Biochemist: How does an antibody grip a surface that mixes exposed hydrophobic side chains with charges and polar loops? That is the problem posed by CRISPR-associated endoribonuclease Cas2 from Pyrococcus furiosus.

The target is: MYIVVVYDVGVERVNKVKKFLRMHLNWVQNSVFEGEVTLAEFERIKEGLKKIIDENSDSVIIYKLRSMPPRETLGIEKNPIEEII

The starting Fv is: VH: QVQLQQSGPRLVRPSQTLSLTCAISGDSISKNRRWWSWIRQSPSRGLEWLGRTLVLYFVINDYAVSVKSRITVNPDTSRNQFTLQLNSVTPEDTALYYCARIAVTESPDGGDYFDYWGQGTLVTVSS VL: QSALTQPASVSGSPGQSITISCTGTSSNIGDSDDVNWYQQHPDKAPKVLLYEVSKRPSGVSSRFSGSKSGNTASLTISGLQAEDQADYHCSSLVSSNYRVFGGGTKLTVL

The predicted pose of the binder on its target:
């Protein structure tokens, strides 16, 4: 699958998020990483992000491009889109 | 040379929609994978970031929590511009509104900043 | 009220150095290098002076310098000139709101 990760994270955690995502994905633009991942890698990326972010204050949105699945948001939902069910 | 030209009405009634346009010259809204932003300024709150848009394979928007239920930012690639719509305005939305480009710095993981700004549009919300 | 605290005004004479402070918390300034400074002349849009605490974009005078200690960032203007009379805004990252700004500091050149 191909994913695009967009984050809006506080200063205490932003460098850890960038370092973590760089290990798995390609930088596109500030706050944006992308790449081809397997399902296992995708689950590892989600678990790793959950260990870094504060889910009460941070926002991470992951767009899944290959199968048109529902997107997943980690943290605050800021940019609602229509969900495909 | 990059220039941002703003346009839109300067007076809006409470409960209506504030709508502004930012036209871009010297850069592309879509080709360079850049964030484009709206910011406002008022005496009581100073400068306040409202939202940003990125044209990638699809449109990505990121909105300030305080306005997320009322704001829409729309890029228009055919006109090389982007708009701000803010619904259900109150007098608290009276401000000087700016569009701006977000630059990526020289560091591979460096911070960003607003490098080009429009001239600003003073919008008054009153009855 | 702004999440970043700046003095409302500062003043100095031509040729002097002045410092403008920007104080936040560990949640917005802290250990981060993502502090920016903007200059704004009357009736003009802001213009970036510094990013990442102390870095100058091309075309910004070396008279502008920046530093950070704890939760306080500082802008120093050396060799003060009449055209430095403006408003100065600091900015930093904030969770889910991308950037927050200080309330601004009016610099008067005497």
């Amino acid at each position: 699958m191909y994913i695009v990760v967009v984050y809006d994270v506080g200063v205490e955690r932003v460098n850890k998020v960038k370092k973590f995502l760089r290990m798995h994905l390609n930088w596109v633009q500030n706050s944006v990483f992308e790449g081809e991942v397997t399902l296992a890698e995708f689950e590892r990326i989600k678990e790793g992000l959950k260990k870094i972010i504060d889910e009460n204050s941070d926002s991470v949105i992951i767009y899944k491009l290959r199968s048109m699945p529902p997107r997943e948001t980690l943290g605050i939902e800021k940019n609602p889109i229509e969900e495909i069910i | 040379q990059v220039q941002l030209q703003q346009s839109g009405p300067r007076l809006v009634r409470p409960s209506q929609t504030l709508s502004l346009t930012c036209a871009i010259s010297g850069d592309s809204i879509s080709k360079n994978r850049r964030w484009w932003s709206w910011i406002r300024q008022s005496p009581s709150r100073g400068l306040e970031w409202l939202g940003r848009t990125l044209v990638l394979y699809f449109v990505i928007n990121d909105y300030a929590v305080s306005v997320k239920s009322r704001i829409t930012v729309n890029p228009d690639t055919s006109r090389n511009q982007f708009t701000l719509q803010l619904n259900s305005v109150t007098p608290e939305d009276t401000a000087l509104y700016y569009c701006a480009r977000i630059a990526v710095t020289e560091s591979p993981d460096g911070g960003d900043y607003f490098d080009y700004w429009g001239q600003g549009t003073l919008v008054t919300v009153s009855s | 009220q702004s999440a970043l605290t700046q003095p409302a005004s500062v003043s100095g004479s031509p040729g002097q150095s002045i410092t403008i402070s920007c104080t936040g918390t560990s949640s917005n300034i802290g250990d981060s290098d993502d502090v920016n400074w903007y200059q704004q002349h009357p009736d003009k849009a802001p213009k970036v002076l510094l990013y990442e605490v102390s870095k100058r974009p091309s075309g910004v005078s070396s008279r502008f310098s920046g530093s950070k200690s704890g939760n306080t960032a500082s802008l120093t203007i050396s060799g003060l000139q009449a055209e430095d009379q403006a408003d100065y805004h600091c900015s930093s990252l904030v969770s889910s709101n991308y950037r927050v700004f200080g309330g601004g500091t009016k610099l008067t050149v005497l």

Structural biologist: It must combine packing with partners for the polar groups it buries. All structures and outcomes here come from comparing predictions, not from measurement. Binder residues carry HC or LC for heavy or light chain, numbered sequentially along each; unlabelled residues belong to Cas2. Each variant is compared with the baseline, the best design so far.

Biochemist: What does LC S95P do in CDR-L3?

Structural biologist: It is computed to be neutral. Proline trades serine's hydrogen bond to D58 for packing against G10 and D58, while still contacting S57.

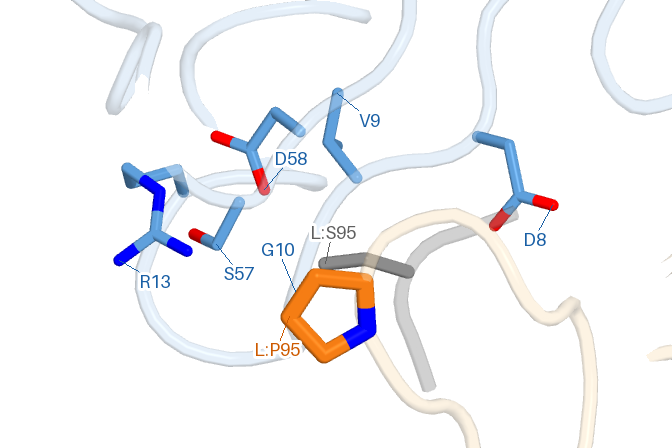
LC S95P near G10, S57 and D58, with the old side chain gray, the new orange and target residues blue. These views use one predicted model apiece and draw its polar contacts as dashes; only those that persist from model to model count as bonds in the text.

Biochemist: And HC R33Y + HC D112A + LC S96N?

Structural biologist: The modelled interface is essentially unchanged. HC Y33 hydrogen-bonds to R71, and LC N96 to Y7, V9 and S31, but backbone bonds to D8 disappear, perhaps offsetting those gains.

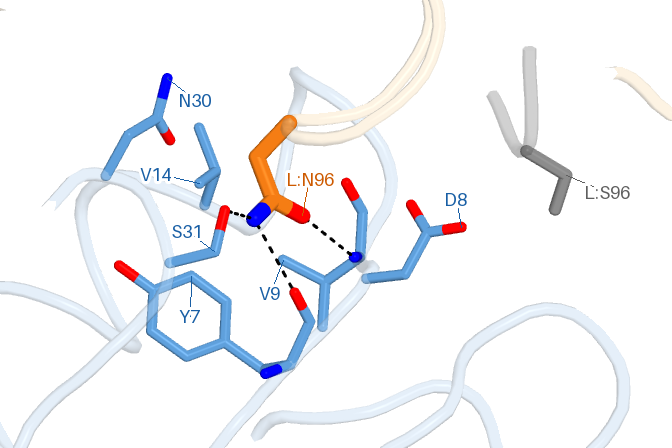
LC S96N among Y7, D8, V9 and S31.

Biochemist: What about HC P108E + LC D31N + LC S95T?

Structural biologist: The modelled interface improves, making this the baseline. LC T95 hydrogen-bonds to D8 and packs against V9, where serine faced S57 and D58. LC N31 reaches E12, and LC V94 gains a backbone bond with V11, while HC E108 only grazes K18 and R22. Closer pairing with this target segment may explain the gain, though no mutation is isolated.

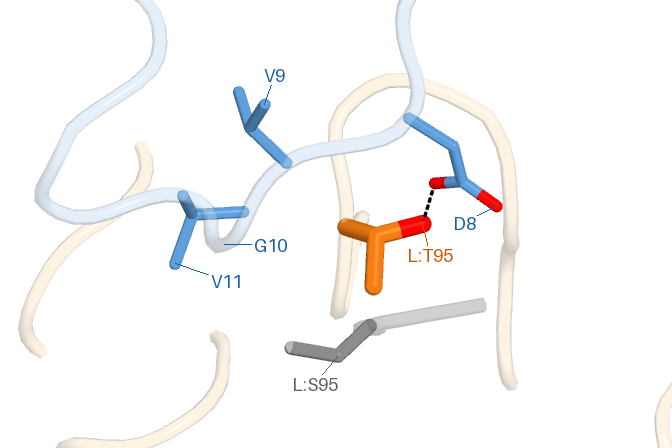
LC S95T beside D8, V9, G10 and V11.

Biochemist: How does neighboring LC V94N fare?

Structural biologist: It is computed to be strongly unfavorable, with no reliable binding pose. Valine's bond to V11 uses its backbone, so its branched side chain may help by keeping the loop in shape.

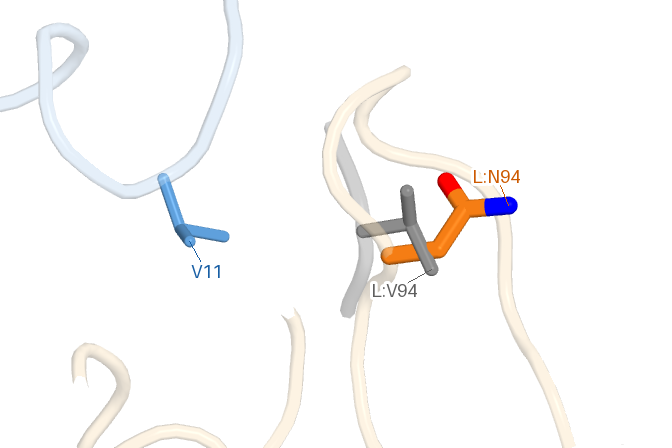
LC V94N next to V11.

Biochemist: And HC R33W in CDR-H1?

Structural biologist: The modelled interface deteriorates. Tryptophan preserves arginine's V28 packing and backbone bond to Q29, so local contacts don't explain it. Elsewhere, HC V104 loses W27.

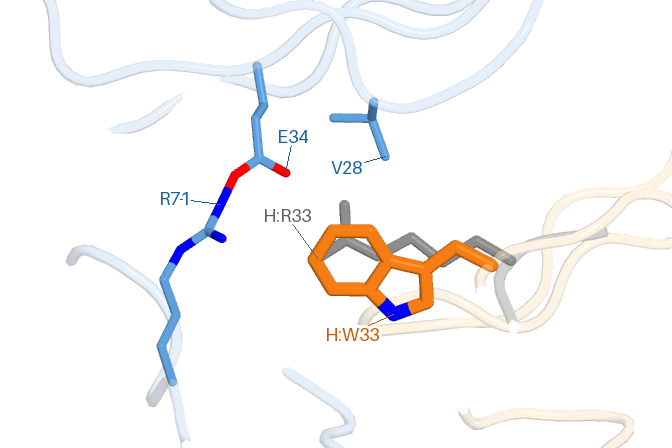
HC R33W near V28, E34 and R71.

Biochemist: What happens with HC S107V + LC L93M + LC T95F?

Structural biologist: The modelled interface deteriorates sharply. LC F95 packs more widely than threonine but cannot supply its hydrogen bond to D8. HC V107 meets W27 as HC V104 leaves it, and LC N31 loses E12. Added hydrophobic contact seems a poor substitute for these interactions.

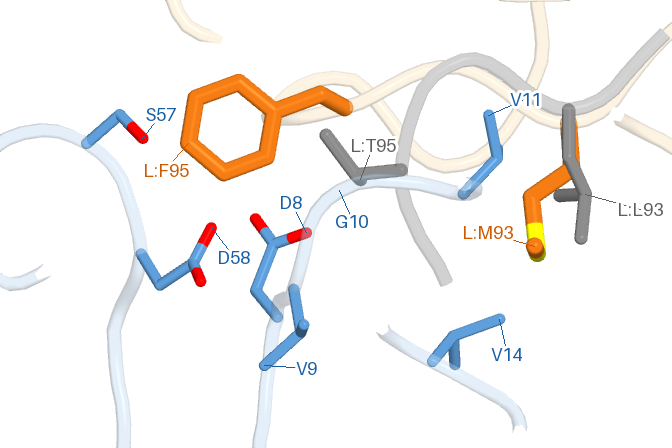
LC T95F + LC L93M around D8, V9, V11 and V14.

Biochemist: And HC E108Y + LC T95M + LC N97K?

Structural biologist: This variant is computed to be unfavorable. HC Y108 gains packing around W27, and LC K97 forms a salt bridge with D8. However, the former side-chain hydrogen bonds to Y7, D8 and S31 go, as does the backbone bond with V11. That network may matter more.

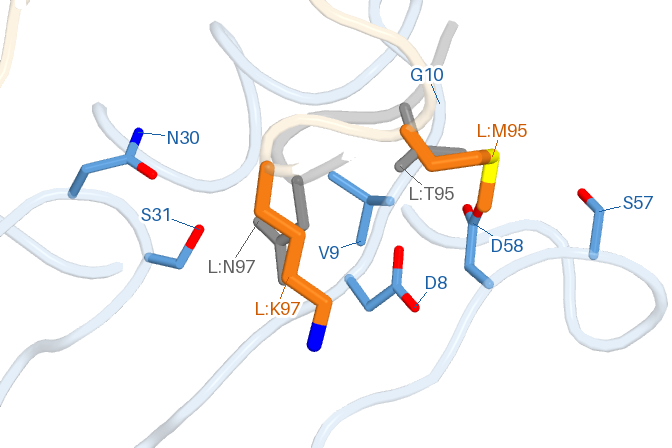
LC T95M + LC N97K near D8, V9, G10 and S31.

Biochemist: What does HC V104L do in CDR-H3?

Structural biologist: The modelled interface holds level. Valine rests against W27, whereas the longer leucine only brushes Q29; new hydrogen bonds elsewhere may compensate.

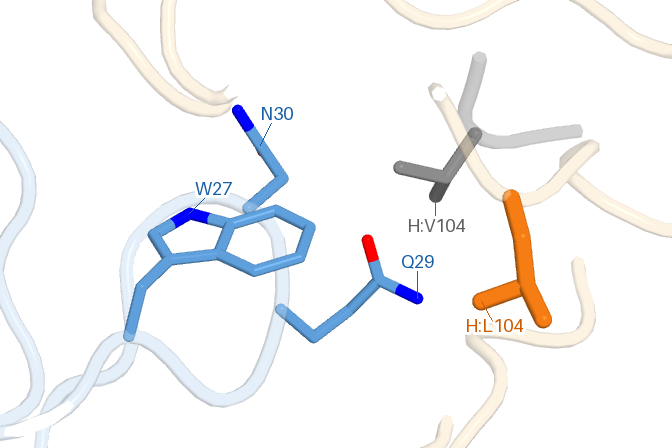
HC V104L beside W27, Q29 and N30.

Biochemist: And LC L93P?

Structural biologist: It is computed to be favorable and joins the baseline. Proline packs against V11, which leucine hardly reaches. HC R52 also gains a hydrogen bond to S31, and HC V104 contacts N30. Proline's ring restricts the backbone, plausibly holding CDR-L3 in its pairing shape.

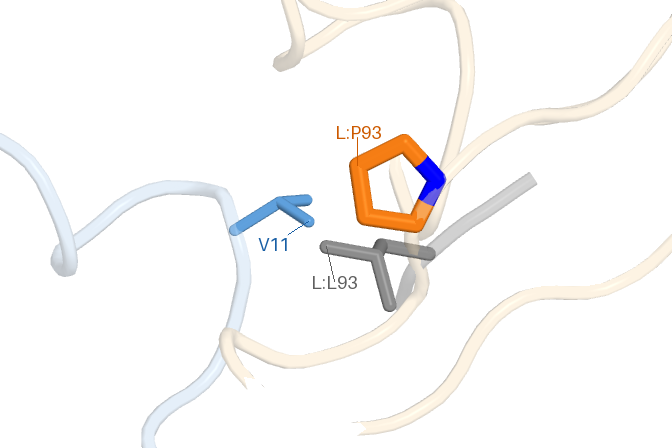
LC L93P next to V11.

Biochemist: How about HC R33L + HC Y57L + HC G111Y?

Structural biologist: The modelled interface deteriorates greatly, leaving no dependable pose. In the baseline, E34 makes a salt bridge with HC R33 and a hydrogen bond with HC Y57. Leucine offers neither, though replacing a flexible CDR-H3 glycine could also be responsible.

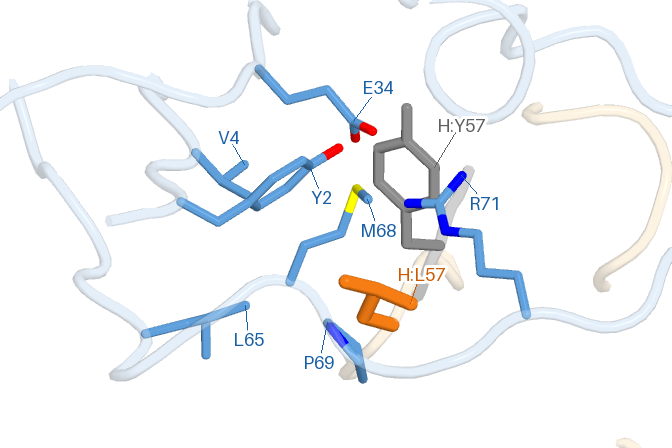
HC Y57L near V4, E34 and P69.

Biochemist: And HC I102G + LC N31S + LC D33N?

Structural biologist: Together they are computed to be neutral. LC S31 preserves asparagine's contact with E12, and the other positions have no consistent target contact before or after.

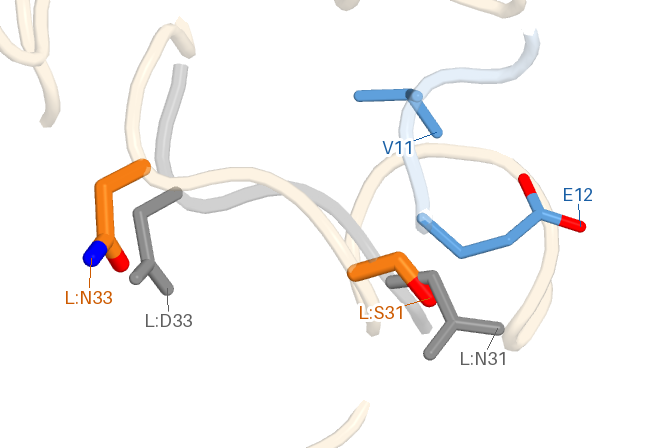
LC N31S + LC D33N with V11 and E12.

Biochemist: What about HC F58I in CDR-H2?

Structural biologist: It is computed to be unfavorable. Isoleucine keeps Y63 and reaches E82 but loses V4, while HC Y57 loses V4 and P69. The flat aromatic ring probably covers these strands better.

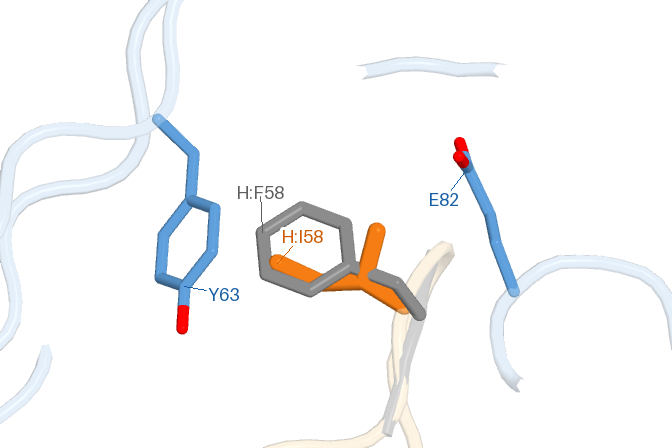
HC F58I beside Y63 and E82.

Biochemist: And HC L56I + LC N31G + LC P57A?

Structural biologist: The modelled interface stays comparable. Contacts with V28 and E12 loosen, perhaps balanced by HC Y57 and HC F58 reaching L65. LC position 57 makes no lasting contact either way.

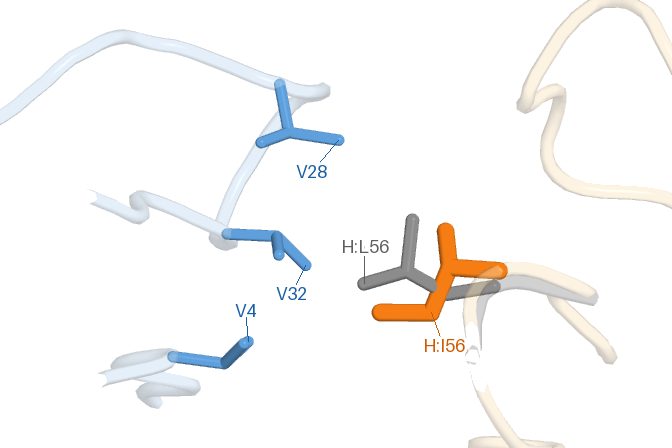
HC L56I near V4, V28 and V32.

Biochemist: What comes of HC W35Q + HC E108D + LC N31F?

Structural biologist: The combination is computed to be highly unfavorable, and its pose is uncertain. It alters residues contacting Q29, N30, R22 and E12 at once, so the cause cannot be assigned.

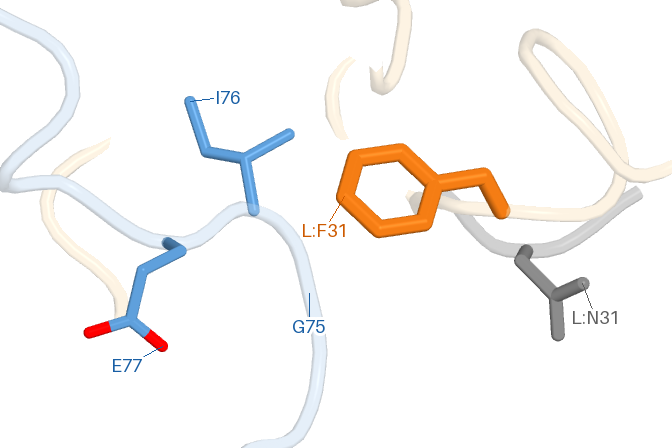
LC N31F with G75, I76 and E77.

Biochemist: And HC W35Q alone?

Structural biologist: The modelled interface deteriorates, though less severely, suggesting that the accompanying mutations add harm. Glutamine retains the hydrogen bond to N30's backbone but replaces tryptophan's packing against Q29 with a hydrogen bond.

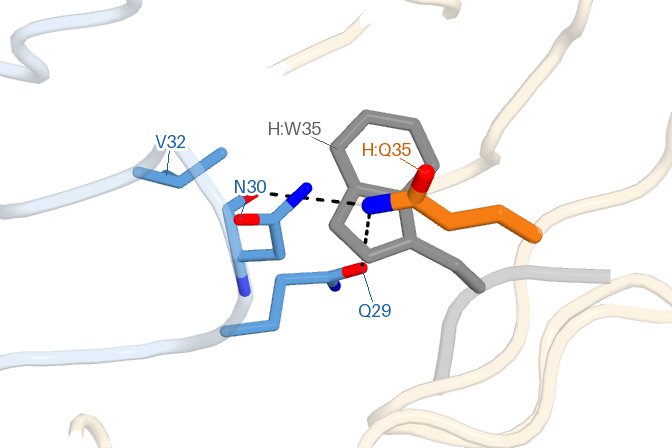
HC W35Q beside Q29, N30 and V32.

Biochemist: What about the shorter amide, HC W35N?

Structural biologist: That too is computed to be unfavorable. Asparagine bonds to Q29 but misses N30. With either amide, HC R52 loses its bond to S31 and HC D112 its bond to N30, suggesting that tryptophan's bulk supports the surrounding network.

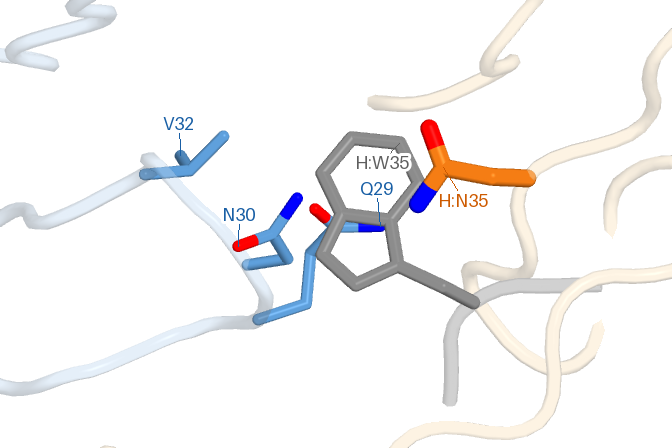
HC W35N beside Q29, N30 and V32.

Biochemist: And HC R33A + HC R34H + HC D109Y?

Structural biologist: The modelled interface deteriorates slightly. HC A33 keeps the backbone bond to Q29 but gives up the E34 salt bridge. HC Y109 packs against and hydrogen-bonds to R22, possibly softening that loss.

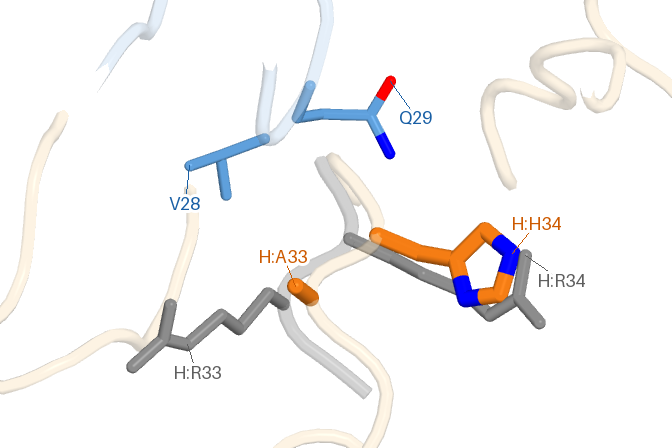
HC R33A + HC R34H near V28 and Q29.

Biochemist: What does HC G110W do in CDR-H3?

Structural biologist: It is computed to be slightly favorable and is carried forward. Glycine's backbone bond to K18 gives way to one with N30, and the indole lies against K18, R22 and W27. Lysine and arginine have long aliphatic stretches, which plausibly suit a broad ring.

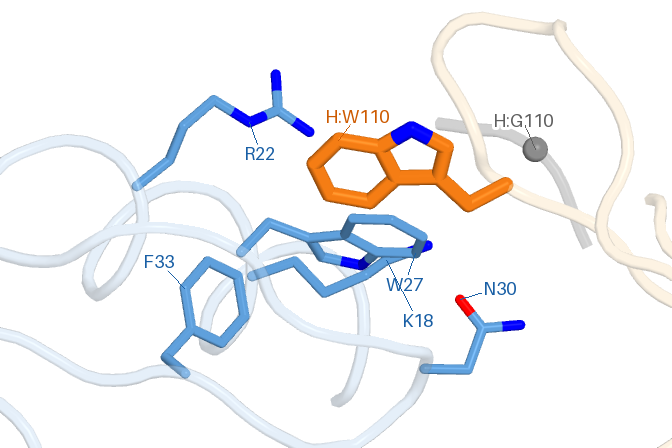
HC G110W among K18, R22, W27 and N30.

Biochemist: And HC R52K + HC N61M + LC S96Y?

Structural biologist: The modelled interface deteriorates severely, and the pose moves. HC K52 lacks arginine's bond to S31, while LC Y96 leaves Y7 and reaches N30 and S31. HC V104 loses W27 and N30. Tyrosine may crowd this loop, but its effect is not isolated.

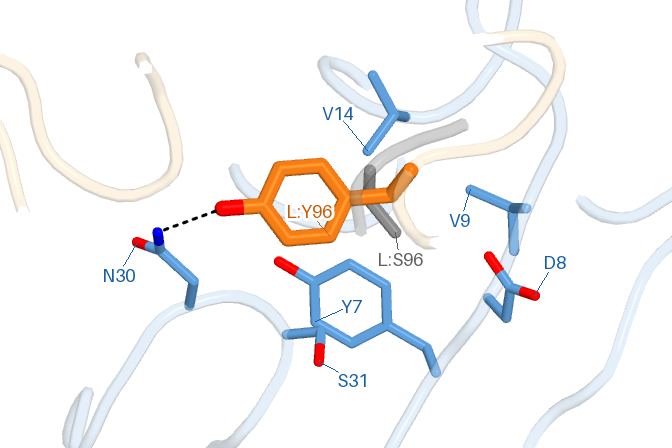
LC S96Y among Y7, V9, N30 and S31.

Biochemist: Which design comes out best overall?

Structural biologist: The one carrying HC P108E + HC G110W + LC D31N + LC L93P + LC S95T. Its interface is confidently modelled and greatly improved over the start.

Its sequence is: VH: QVQLQQSGPRLVRPSQTLSLTCAISGDSISKNRRWWSWIRQSPSRGLEWLGRTLVLYFVINDYAVSVKSRITVNPDTSRNQFTLQLNSVTPEDTALYYCARIAVTESEDWGDYFDYWGQGTLVTVSS VL: QSALTQPASVSGSPGQSITISCTGTSSNIGNSDDVNWYQQHPDKAPKVLLYEVSKRPSGVSSRFSGSKSGNTASLTISGLQAEDQADYHCSSPVTSNYRVFGGGTKLTVL

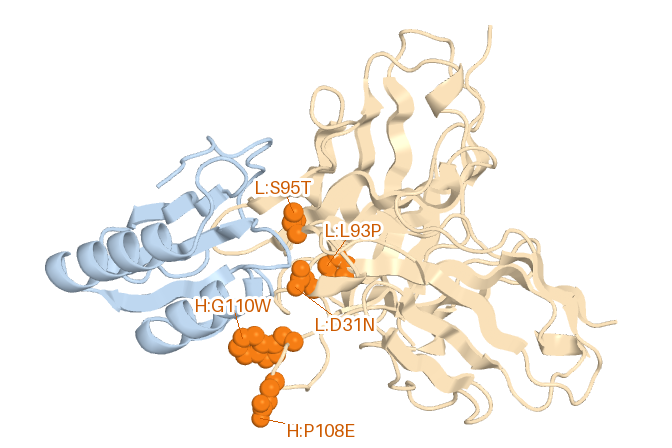
The whole final complex, with Cas2 pale blue, the binder pale orange and side chains differing from the start as orange spheres.

Biochemist: So what does this target want from a binder?

Structural biologist: The predictions favor a CDR-L3 that hydrogen-bonds along Y7 to V11, with LC P93 and LC V94 followed by the compact polar LC T95, LC S96 and LC N97. They favor aromatics at HC W35 against Q29, HC Y57 and HC F58 over V4, and, more modestly, HC W110 against K18, R22 and W27. HC R33 and HC R52 supply polar partners for E34 and S31.

They argue against shrinking HC W35 or HC F58, placing asparagine at LC 94, and combinations that put bulky residues at LC 95 or LC 96. Extra packing appears most useful when the existing hydrogen-bond network survives.